# An antibody Fv on the helical face of Vibrio Cmr5

The binder covered a mostly helical surface of Vibrio Cmr5, a protein associated with type III-B CRISPR systems. This surface joined an N-terminal helix and the loop after it to a helical stretch near the C terminus, and it mixed hydrophobic side chains with polar and charged ones. All structures and binding outcomes described here came from computation, and none from measurement.

Target sequence: MSEILLSHQRAMHCYDQLNITDKDTLENYETTVAGMPAFLRNNGLLHFIALLTQKSDHTAYKFCLDALEQWLTKQSWTDYRADEKKTLYQYLLEHETMTTQEHIAIENEVNELLVWLKSLLRAKKTMSAQQAQKTSTAGGKE

Starting Fv: VH: QVQLVQSGAEVKKPGASVKVSCETSGYTITDFPISWVRQAPGHGLEWMGWIAIELGMTNYAQKLQGRVTMTTDTSTSTAYMELRSLRSDDTAVYYCARHDFFIRSFDYWGQGTLVTVSS VL: DIQMTQSPSSVSASVGDRVTITCRASQGINNFLAWFQHKPGKAPKLLIYAASTLQSGVPSRFSGSGSGTDFTLTISSLQPEDFATYYCQQDYNMRLTFGQGTRLEIK

Predicted starting complex, target first:
């Protein structure tokens, strides 16, 4: 029961975070996030979060990092809280007493959210493309 | 050119089930979720749930959980809504609608299917 | 689930009048609010999404505003074809709800 609820909670969180009304921004986000699950899998949590942190001056990377940080802040099993003093990257580096269990749990949640973000972005991209096509088609023909 | 065409009106007895179909055309059915919305006589619109094939997910309104099943057949581009253990207060016009997550609403609707539940 | 409360429940107005309908959410929903027009015997018609974005093909006399919990639909100059019931709809978290509706009577 709680796993079913948690999966839906992850999806709903990602859906809430995806407040994008501009098609070009949506396309950029979709393209950027599409490879992230594989990157995490191939390189591990610390390297992936380092990448997001390094590239956070780019809107799509900052969006993704913010969505992950906001989700983890809601979780009672970790002490991580998003604030101005400590990024998720700093938390992972400086938390020398972090258990293997917490590290694995954070990585699992990051992976689960990336999969939802990727799926939702792809869906929204398809939908927004058909909206533009509908407008174009309505102007000339269906 | 996007069109949603629903099955015809049905009359059912309490305790029976109904399965309403919604045939889509003019787009790829897997690209958008399908929502079902109903309106009982004298009442407002009520969202029943949606099915999103691409996400492998369904989401049902709380009051209908356990009584409703939403499915699709991609080979015929048809969505289905089955409501079980019918009661007289399930008498309503049932609509399918194309759910668009980008606009967070419904842009195309079926014509509606009247389901009457009476003894 | 998020409750949507509309007011008034009905309004009577003349052609040419300005009409405002309100919708209040039981929690913040950002701008994730749509407005529908529903006439008897027809499917609902999307007027506005994202609180203020006018759907393609909808007359410019319709406008929407608000964010958070309080939203309005305004019809700047009523036309005879605007007789209908109007609904707000939220989709904040993939679990949708409608307001109870506002019946607009012309005249």
């Amino acid at each position: 029961m709680s796993e079913i609820l948690l999966s839906h909670q992850r999806a709903m969180h990602c859906y809430d975070q995806l407040n994008i009304t501009d098609k070009d921004t949506l396309e950029n986000y979709e393209t950027t996030v599409a490879g992230m699950p594989a990157f995490l899998r191939n390189n591990g949590l610390l390297h992936f979060i380092a990448l997001l942190t390094q590239k956070s001056d780019h809107t799509a990377y900052k969006f993704c990092l913010d969505a992950l940080e906001q989700w983890l802040t809601k979780q009672s099993w970790t002490d991580y809280r998003a604030d101005e003093k400590k990024t998720l990257y700093q938390y992972l580096l400086e938390h020398e007493t972090m258990t293997t269990q917490e590290h694995i749990a954070i990585e699992n949640e990051v992976n689960e959210l990336l999969v939802w973000l990727k799926s939702l972005l792809r869906a929204k991209k398809t939908m927004s493309a058909q909206q533009a096509q509908k407008t174009s088609t309505a102007g000339g023909k269906e | 050119q996007v069109q949603l065409v629903q099955s015809g009106a049905e009359v059912k007895k309490p305790g029976a089930s109904v399965k309403v179909s919604c045939e889509t055309s003019g787009y790829t059915i897997t690209d958008f979720p399908i929502s079902w919305v109903r309106q009982a006589p004298g009442h407002g619109l009520e969202w029943m749930g949606w099915i999103a094939i691409e996400l492998g997910m369904t989401n049902y309104a709380q009051k209908l959980q356990g009584r409703v099943t939403m499915t699709t057949d991609t080979s015929t581009s048809t969505a289905y809504m089955e409501l079980r253990s019918l009661r007289s207060d399930d008498t309503a016009v049932y609509y399918c609608a194309r759910h668009d997550f980008f606009i967070r609403s419904f842009d195309y609707w079926g014509q509606g299917t009247l389901v009457t539940v009476s003894s | 689930d998020i409750q949507m409360t509309q007011s008034p429940s009905s309004v009577s107005a003349s052609v040419g009048d300005r009409v405002t309908i309100t919708c209040r959410a039981s929690q913040g929903i950002n701008n994730f609010l749509a407005w529908f027009q529903h006439k008897p015997g027809k499917a609902p018609k999307l007027l506005i999404y994202a609180a203020s974005t006018l759907q393609s093909g909808v007359p410019s006399r319709f406008s929407g505003s608000g964010s958070g919990t309080d939203f309005t639909l305004t019809i700047s100059s009523l036309q005879p074809e605007d007789f209908a019931t109007y609904y707000c709809q939220q989709d904040y978290n993939m679990r949708l709800t409608f307001g109870q509706g506002t019946r607009l009577e012309i005249k």

Residues were numbered sequentially along each chain, rather than by an antibody scheme. Binder residues are marked VH or VL, and unmarked residues belong to the target.

In the starting model, CDR-H1 lay against T126, M127 and Q130, and CDR-H2 reached H8, A11, W116 and L120. CDR-H3 spanned both target segments, from Y15 to K134, while VL covered M12, Y15, D16 and N19. Each mutant carried one substitution and was compared with the running best, initially the starting Fv.

## The VH loops and the C-terminal helical stretch

VH T58->I was predicted to be harmless but no help. Threonine at this CDR-H2 position only grazed H8, and isoleucine did the same, so the more hydrophobic side chain apparently found little to bury against. The running best was unchanged.

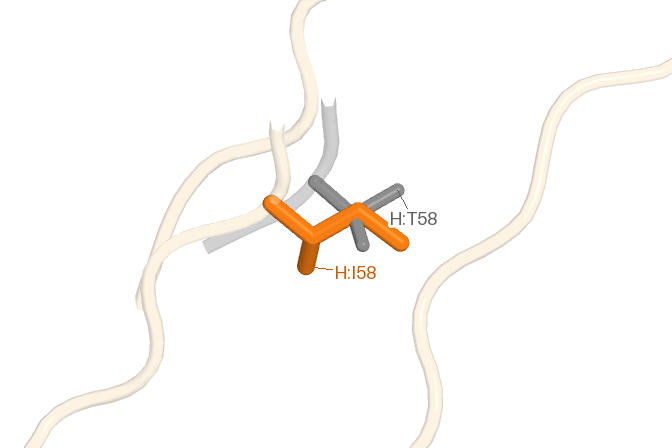
VH T58->I, with the old side chain gray and the new one orange; target residues, blue in these close-ups, are too distant to appear here. The close-ups each come from a single predicted structure, whose polar contacts are dashed; the text goes by what most predictions agree on, which may be fewer bonds.

With VH D107->P, predicted affinity was far lower. The aspartate in CDR-H3 had formed a hydrogen bond with Q131, and the mutant could not be placed reliably on the target. Proline cannot make that side-chain bond and also restricts the backbone, either of which could have mattered. It was not kept.

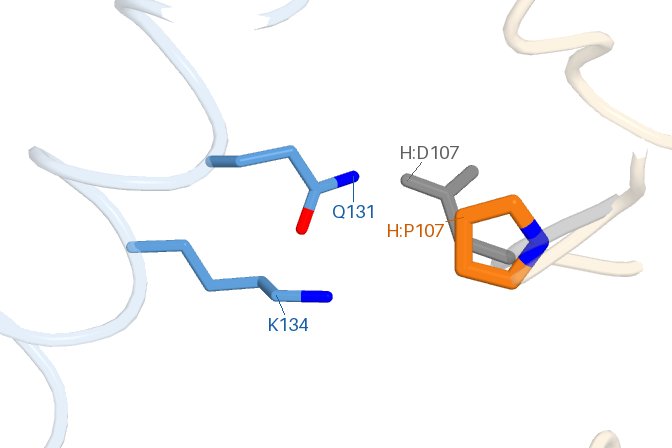
VH D107->P laid onto the earlier pose, with target Q131 and K134.

VH I29->F ranked far worse and was dropped. This CDR-H1 isoleucine had no consistent target contact, yet the mutant's binding position was uncertain. The contacts did not explain the result, although a bulky ring might have displaced the loop carrying VH D31 and VH F32.

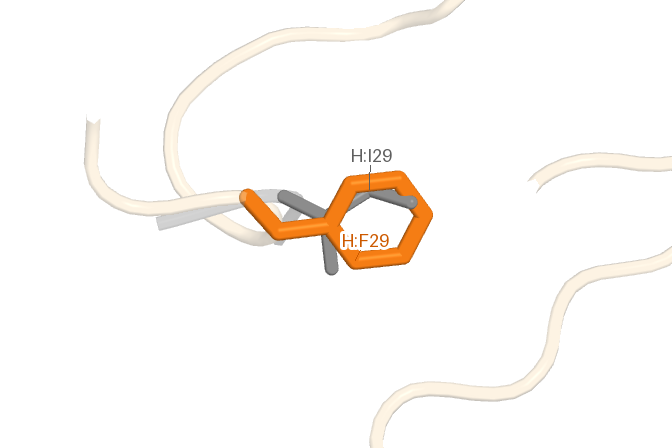
VH I29->F laid onto the earlier pose, with no target residue near enough to draw.

The substitution VH D31->L was expected to hurt greatly. The aspartate had rested against T126 and hydrogen-bonded to Q130, whereas the mutant gave no dependable model of the complex. Leucine is similar in size but cannot accept a hydrogen bond, which probably suited these polar neighbors poorly. Aspartate stayed.

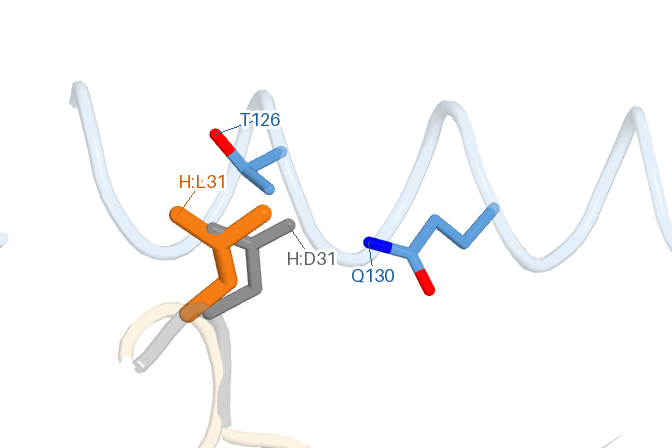
VH D31->L laid onto the earlier pose, with target T126 and Q130.

Next door, VH F32->Y was predicted to diminish binding sharply. Phenylalanine had lain against M127 and Q130, and with tyrosine the docking became uncertain. Because the two differ only by a hydroxyl, the site may have required a close fit to the unmodified ring. The mutant was set aside.

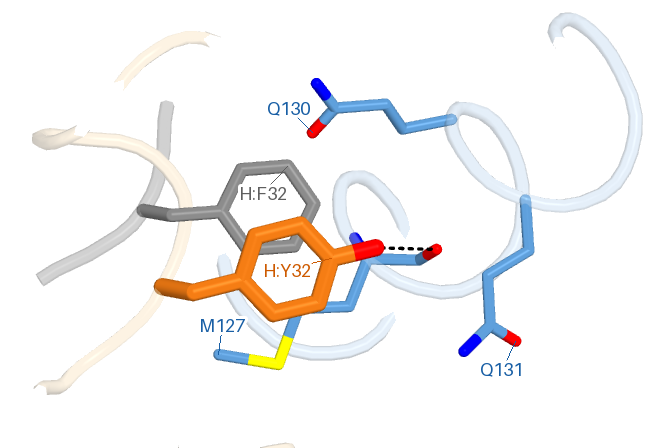
VH F32->Y with target M127, Q130 and Q131.

## Across the helical face, from H8 to Q131

VH M57->L was predicted to be very harmful and was not retained. The CDR-H2 methionine had contacted H8 and A11, but no reliable arrangement emerged with leucine. Both residues are hydrophobic, so shape was the likelier cause: methionine is long and flexible, while leucine is shorter and branched.

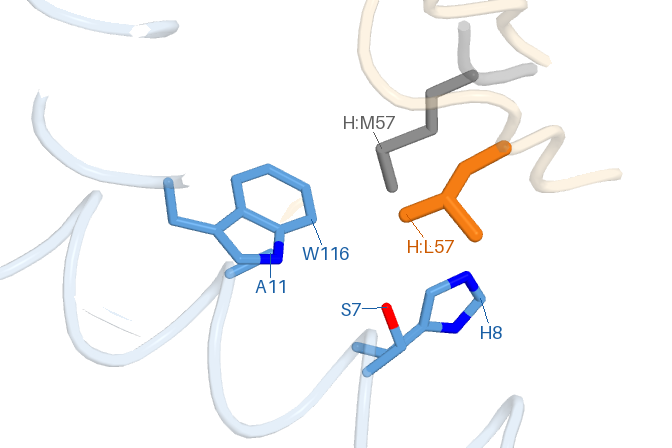
VH M57->L with target S7, H8, A11 and W116.

Predicted affinity was also much lower for VH F32->L, leaving the running best in place. The ring's contacts with M127 and Q130 gave way to an uncertain placement. Together with the tyrosine mutant, this suggested that neither hydrophobicity nor aromaticity alone was enough, and that the site favored phenylalanine's particular shape.

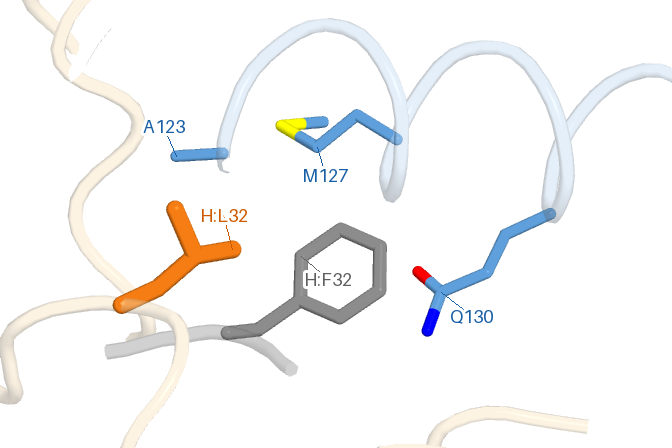
VH F32->L with target A123, M127 and Q130.

In CDR-H3, VH F101->Y ranked far worse and was discarded. Phenylalanine had bridged the two target segments, touching Y15, L120 and M127 and making a backbone hydrogen bond with K124. The mutant's position could not be established. An added hydroxyl may have been too bulky or too polar for this largely hydrophobic site.

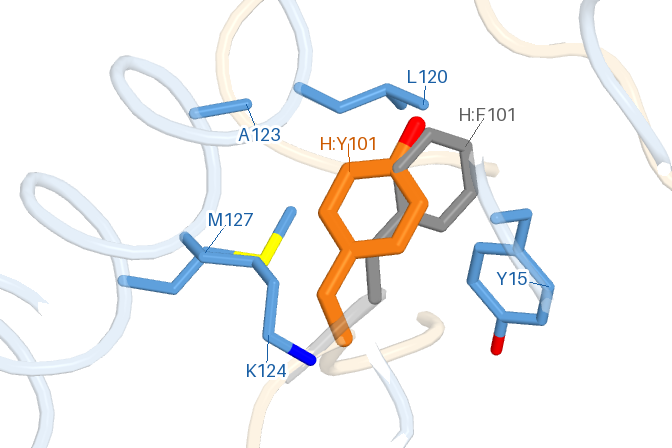
VH F101->Y with target Y15, L120, A123, K124 and M127.

VL M94->F was expected to hurt binding severely. This CDR-L3 methionine had nestled against M12 and Y15, but the mutant yielded no trustworthy complex. A broad, rigid ring probably could not follow the surface as a flexible chain did, so methionine remained.

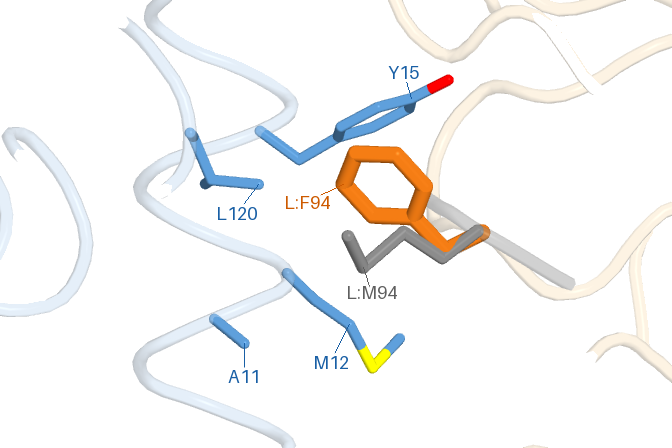
VL M94->F laid onto the earlier pose, with target A11, M12, Y15 and L120.

VH D107->G was predicted to be strongly harmful and was not carried forward. Glycine removed the side chain that bonded to Q131, and the docking was again unreliable. Since flexible glycine and rigid proline fared alike, the simplest inference was that the carboxylate mattered, for that bond or for the loop's own structure.

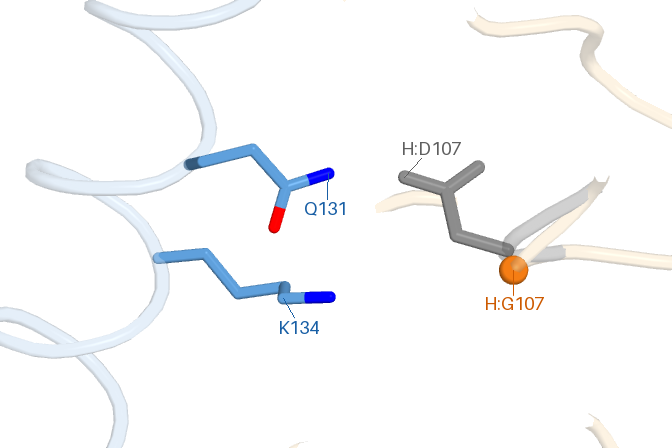
VH D107->G laid onto the earlier pose, with target Q131 and K134.

## The VL edge around D16 and N19

VL N30->S left predicted affinity about the same. Asparagine in CDR-L1 had made no lasting contact, while serine formed a hydrogen bond with N19. A bond at the rim competes with water, which may explain the lack of a gain. The serine was not adopted.

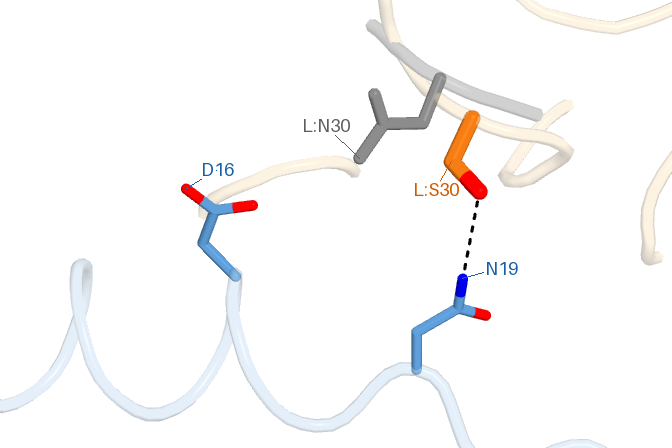
VL N30->S with target D16 and N19.

VL N93->L likewise ranked level with the running best and did not replace it. The CDR-L3 asparagine had only brushed M12 and Y15, whereas leucine sat against M12 and D16. Any benefit from the hydrophobic contact with M12 may have been offset by covering the charged D16.

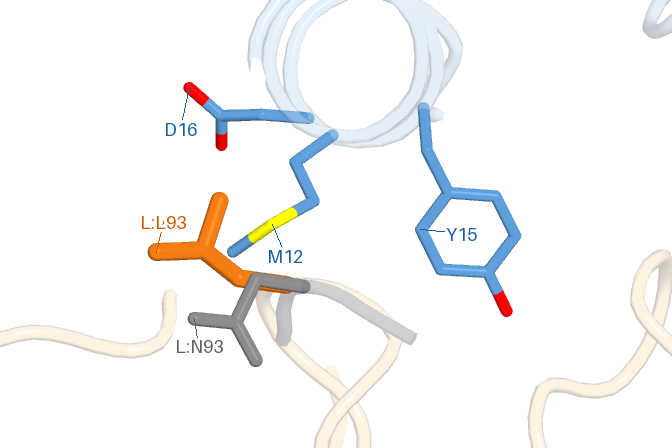
VL N93->L with target M12, Y15 and D16.

## The VH loops and CDR-L3

VH H99->L was predicted to boost binding and became the running best. Histidine in CDR-H3 had lightly touched Y15 and M127, and leucine kept only the faint contact with M127. Target contacts therefore did not account for the gain. A nonpolar side chain may have better supported the loop bearing VH F101.

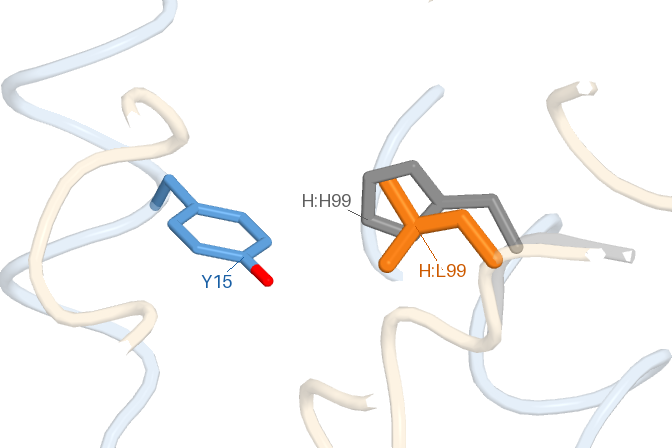
VH H99->L with target Y15.

On this new background, VH F32->L again ranked far worse and was dropped. Phenylalanine had still been in contact with M127 and Q130, and the mutant again lacked a reliable placement. The apparent preference for this ring thus held with either residue at VH position 99.

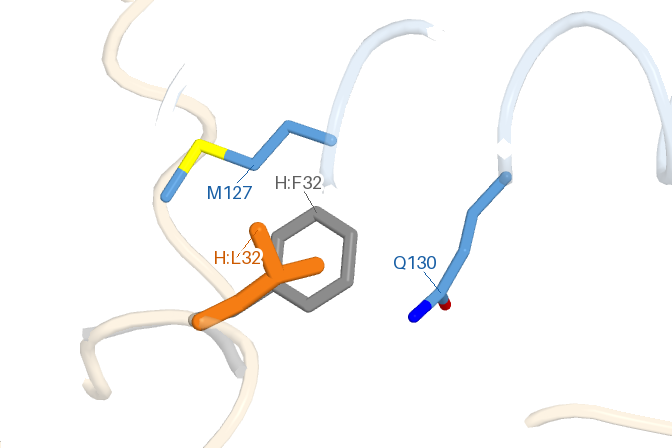
VH F32->L laid onto the earlier pose, with target M127 and Q130.

VH T58->I, also repeated, was predicted to be neutral. Both side chains made only glancing contact with H8, consistent with a peripheral position that accepted either. The running best kept threonine.

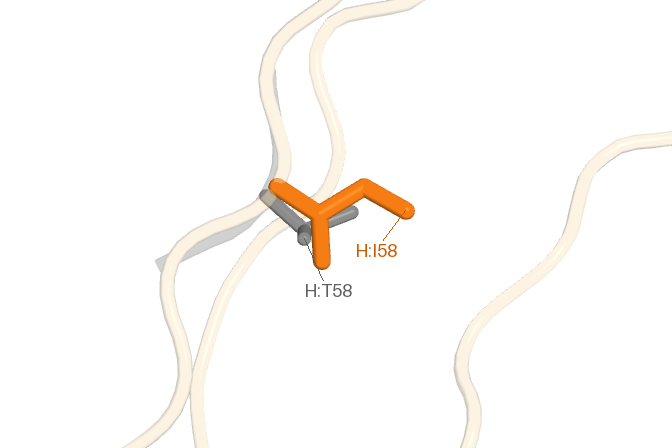
VH T58->I, with no target residue near enough to draw.

Predicted affinity was higher with VH A52->S, which joined VH L99 in the running best. Neither alanine nor serine at this CDR-H2 position touched the target consistently, and elsewhere VL Y92 lost its hydrogen bond to D16. The contacts left the improvement unexplained, though the new hydroxyl might have steadied the loop.

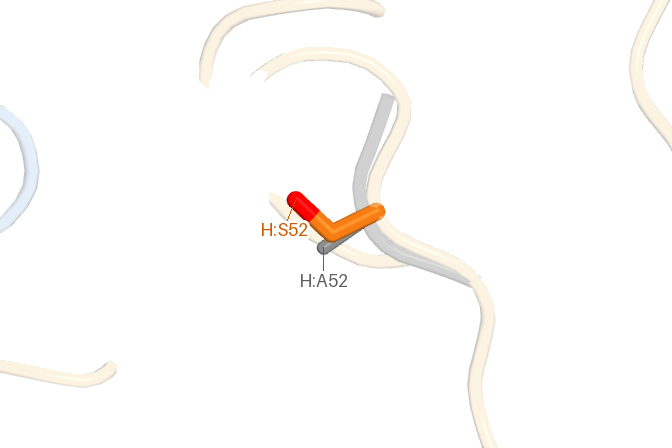
VH A52->S, with no target residue near enough to draw.

VL Y92->K was predicted to be helpful and was carried forward. Tyrosine at this CDR-L3 position had by then only leaned against D16; lysine kept that contact and added a salt bridge. Pairing opposite charges plausibly explained the gain. However, a close approach between the like charges of VH R98 and target K134 also disappeared and may have contributed.

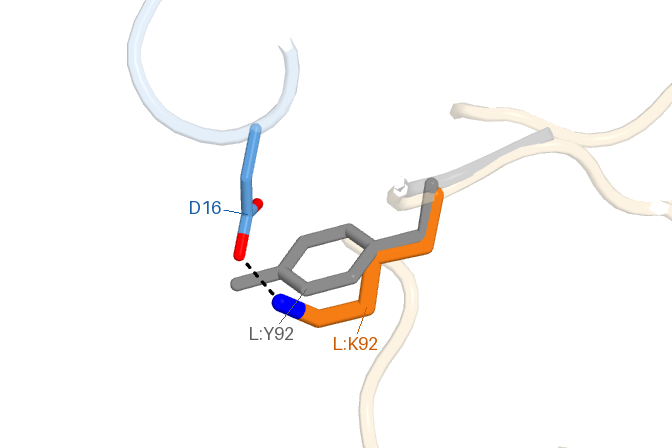
VL Y92->K with target D16.

## The assembled interface

The best design overall combined VH H99->L, VH A52->S and VL Y92->K. It ranked far better than the starting Fv, and its interface was predicted with confidence.

Final Fv: VH: QVQLVQSGAEVKKPGASVKVSCETSGYTITDFPISWVRQAPGHGLEWMGWISIELGMTNYAQKLQGRVTMTTDTSTSTAYMELRSLRSDDTAVYYCARLDFFIRSFDYWGQGTLVTVSS VL: DIQMTQSPSSVSASVGDRVTITCRASQGINNFLAWFQHKPGKAPKLLIYAASTLQSGVPSRFSGSGSGTDFTLTISSLQPEDFATYYCQQDKNMRLTFGQGTRLEIK

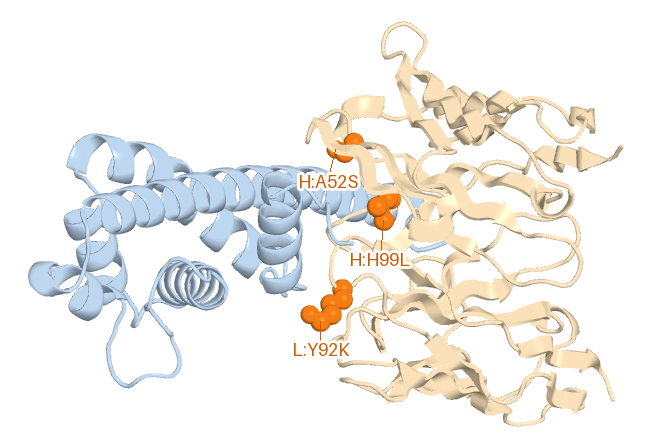
The whole final complex, with the target pale blue, the binder pale orange and side chains that differ from the start as orange spheres.

## Side chains for this surface

The predictions favored closely fitted hydrophobic side chains at the center: VH F101 among Y15, L120 and M127, VH F32 against M127 and Q130, VH M57 at H8 and A11, and VL M94 at M12 and Y15. Around them, they favored VH D31 and VH D107 as hydrogen-bond partners for Q130 and Q131, and a positive side chain, VL K92, opposite D16. Away from firm target contact, they preferred leucine at VH 99 and serine at VH 52, possibly through effects on the loops.

Other modelled contacts included VH L55 at W116 and L120, VH D100 at Q131, VH F102 at T21 and L26, and VH R104 and VL D91 at Y15. These positions were never varied, so their preferences remained unknown.

The predictions argued against adding hydroxyls to VH F32 or VH F101, exchanging the tested central residues for hydrophobic ones of another shape, removing either tested aspartate, or putting phenylalanine at VH 29. Extra rim contacts from VL 30 and VL 93 brought no predicted benefit. Overall, they favored preserving the hydrophobic fit and its flanking hydrogen bonds while complementing the charge of D16.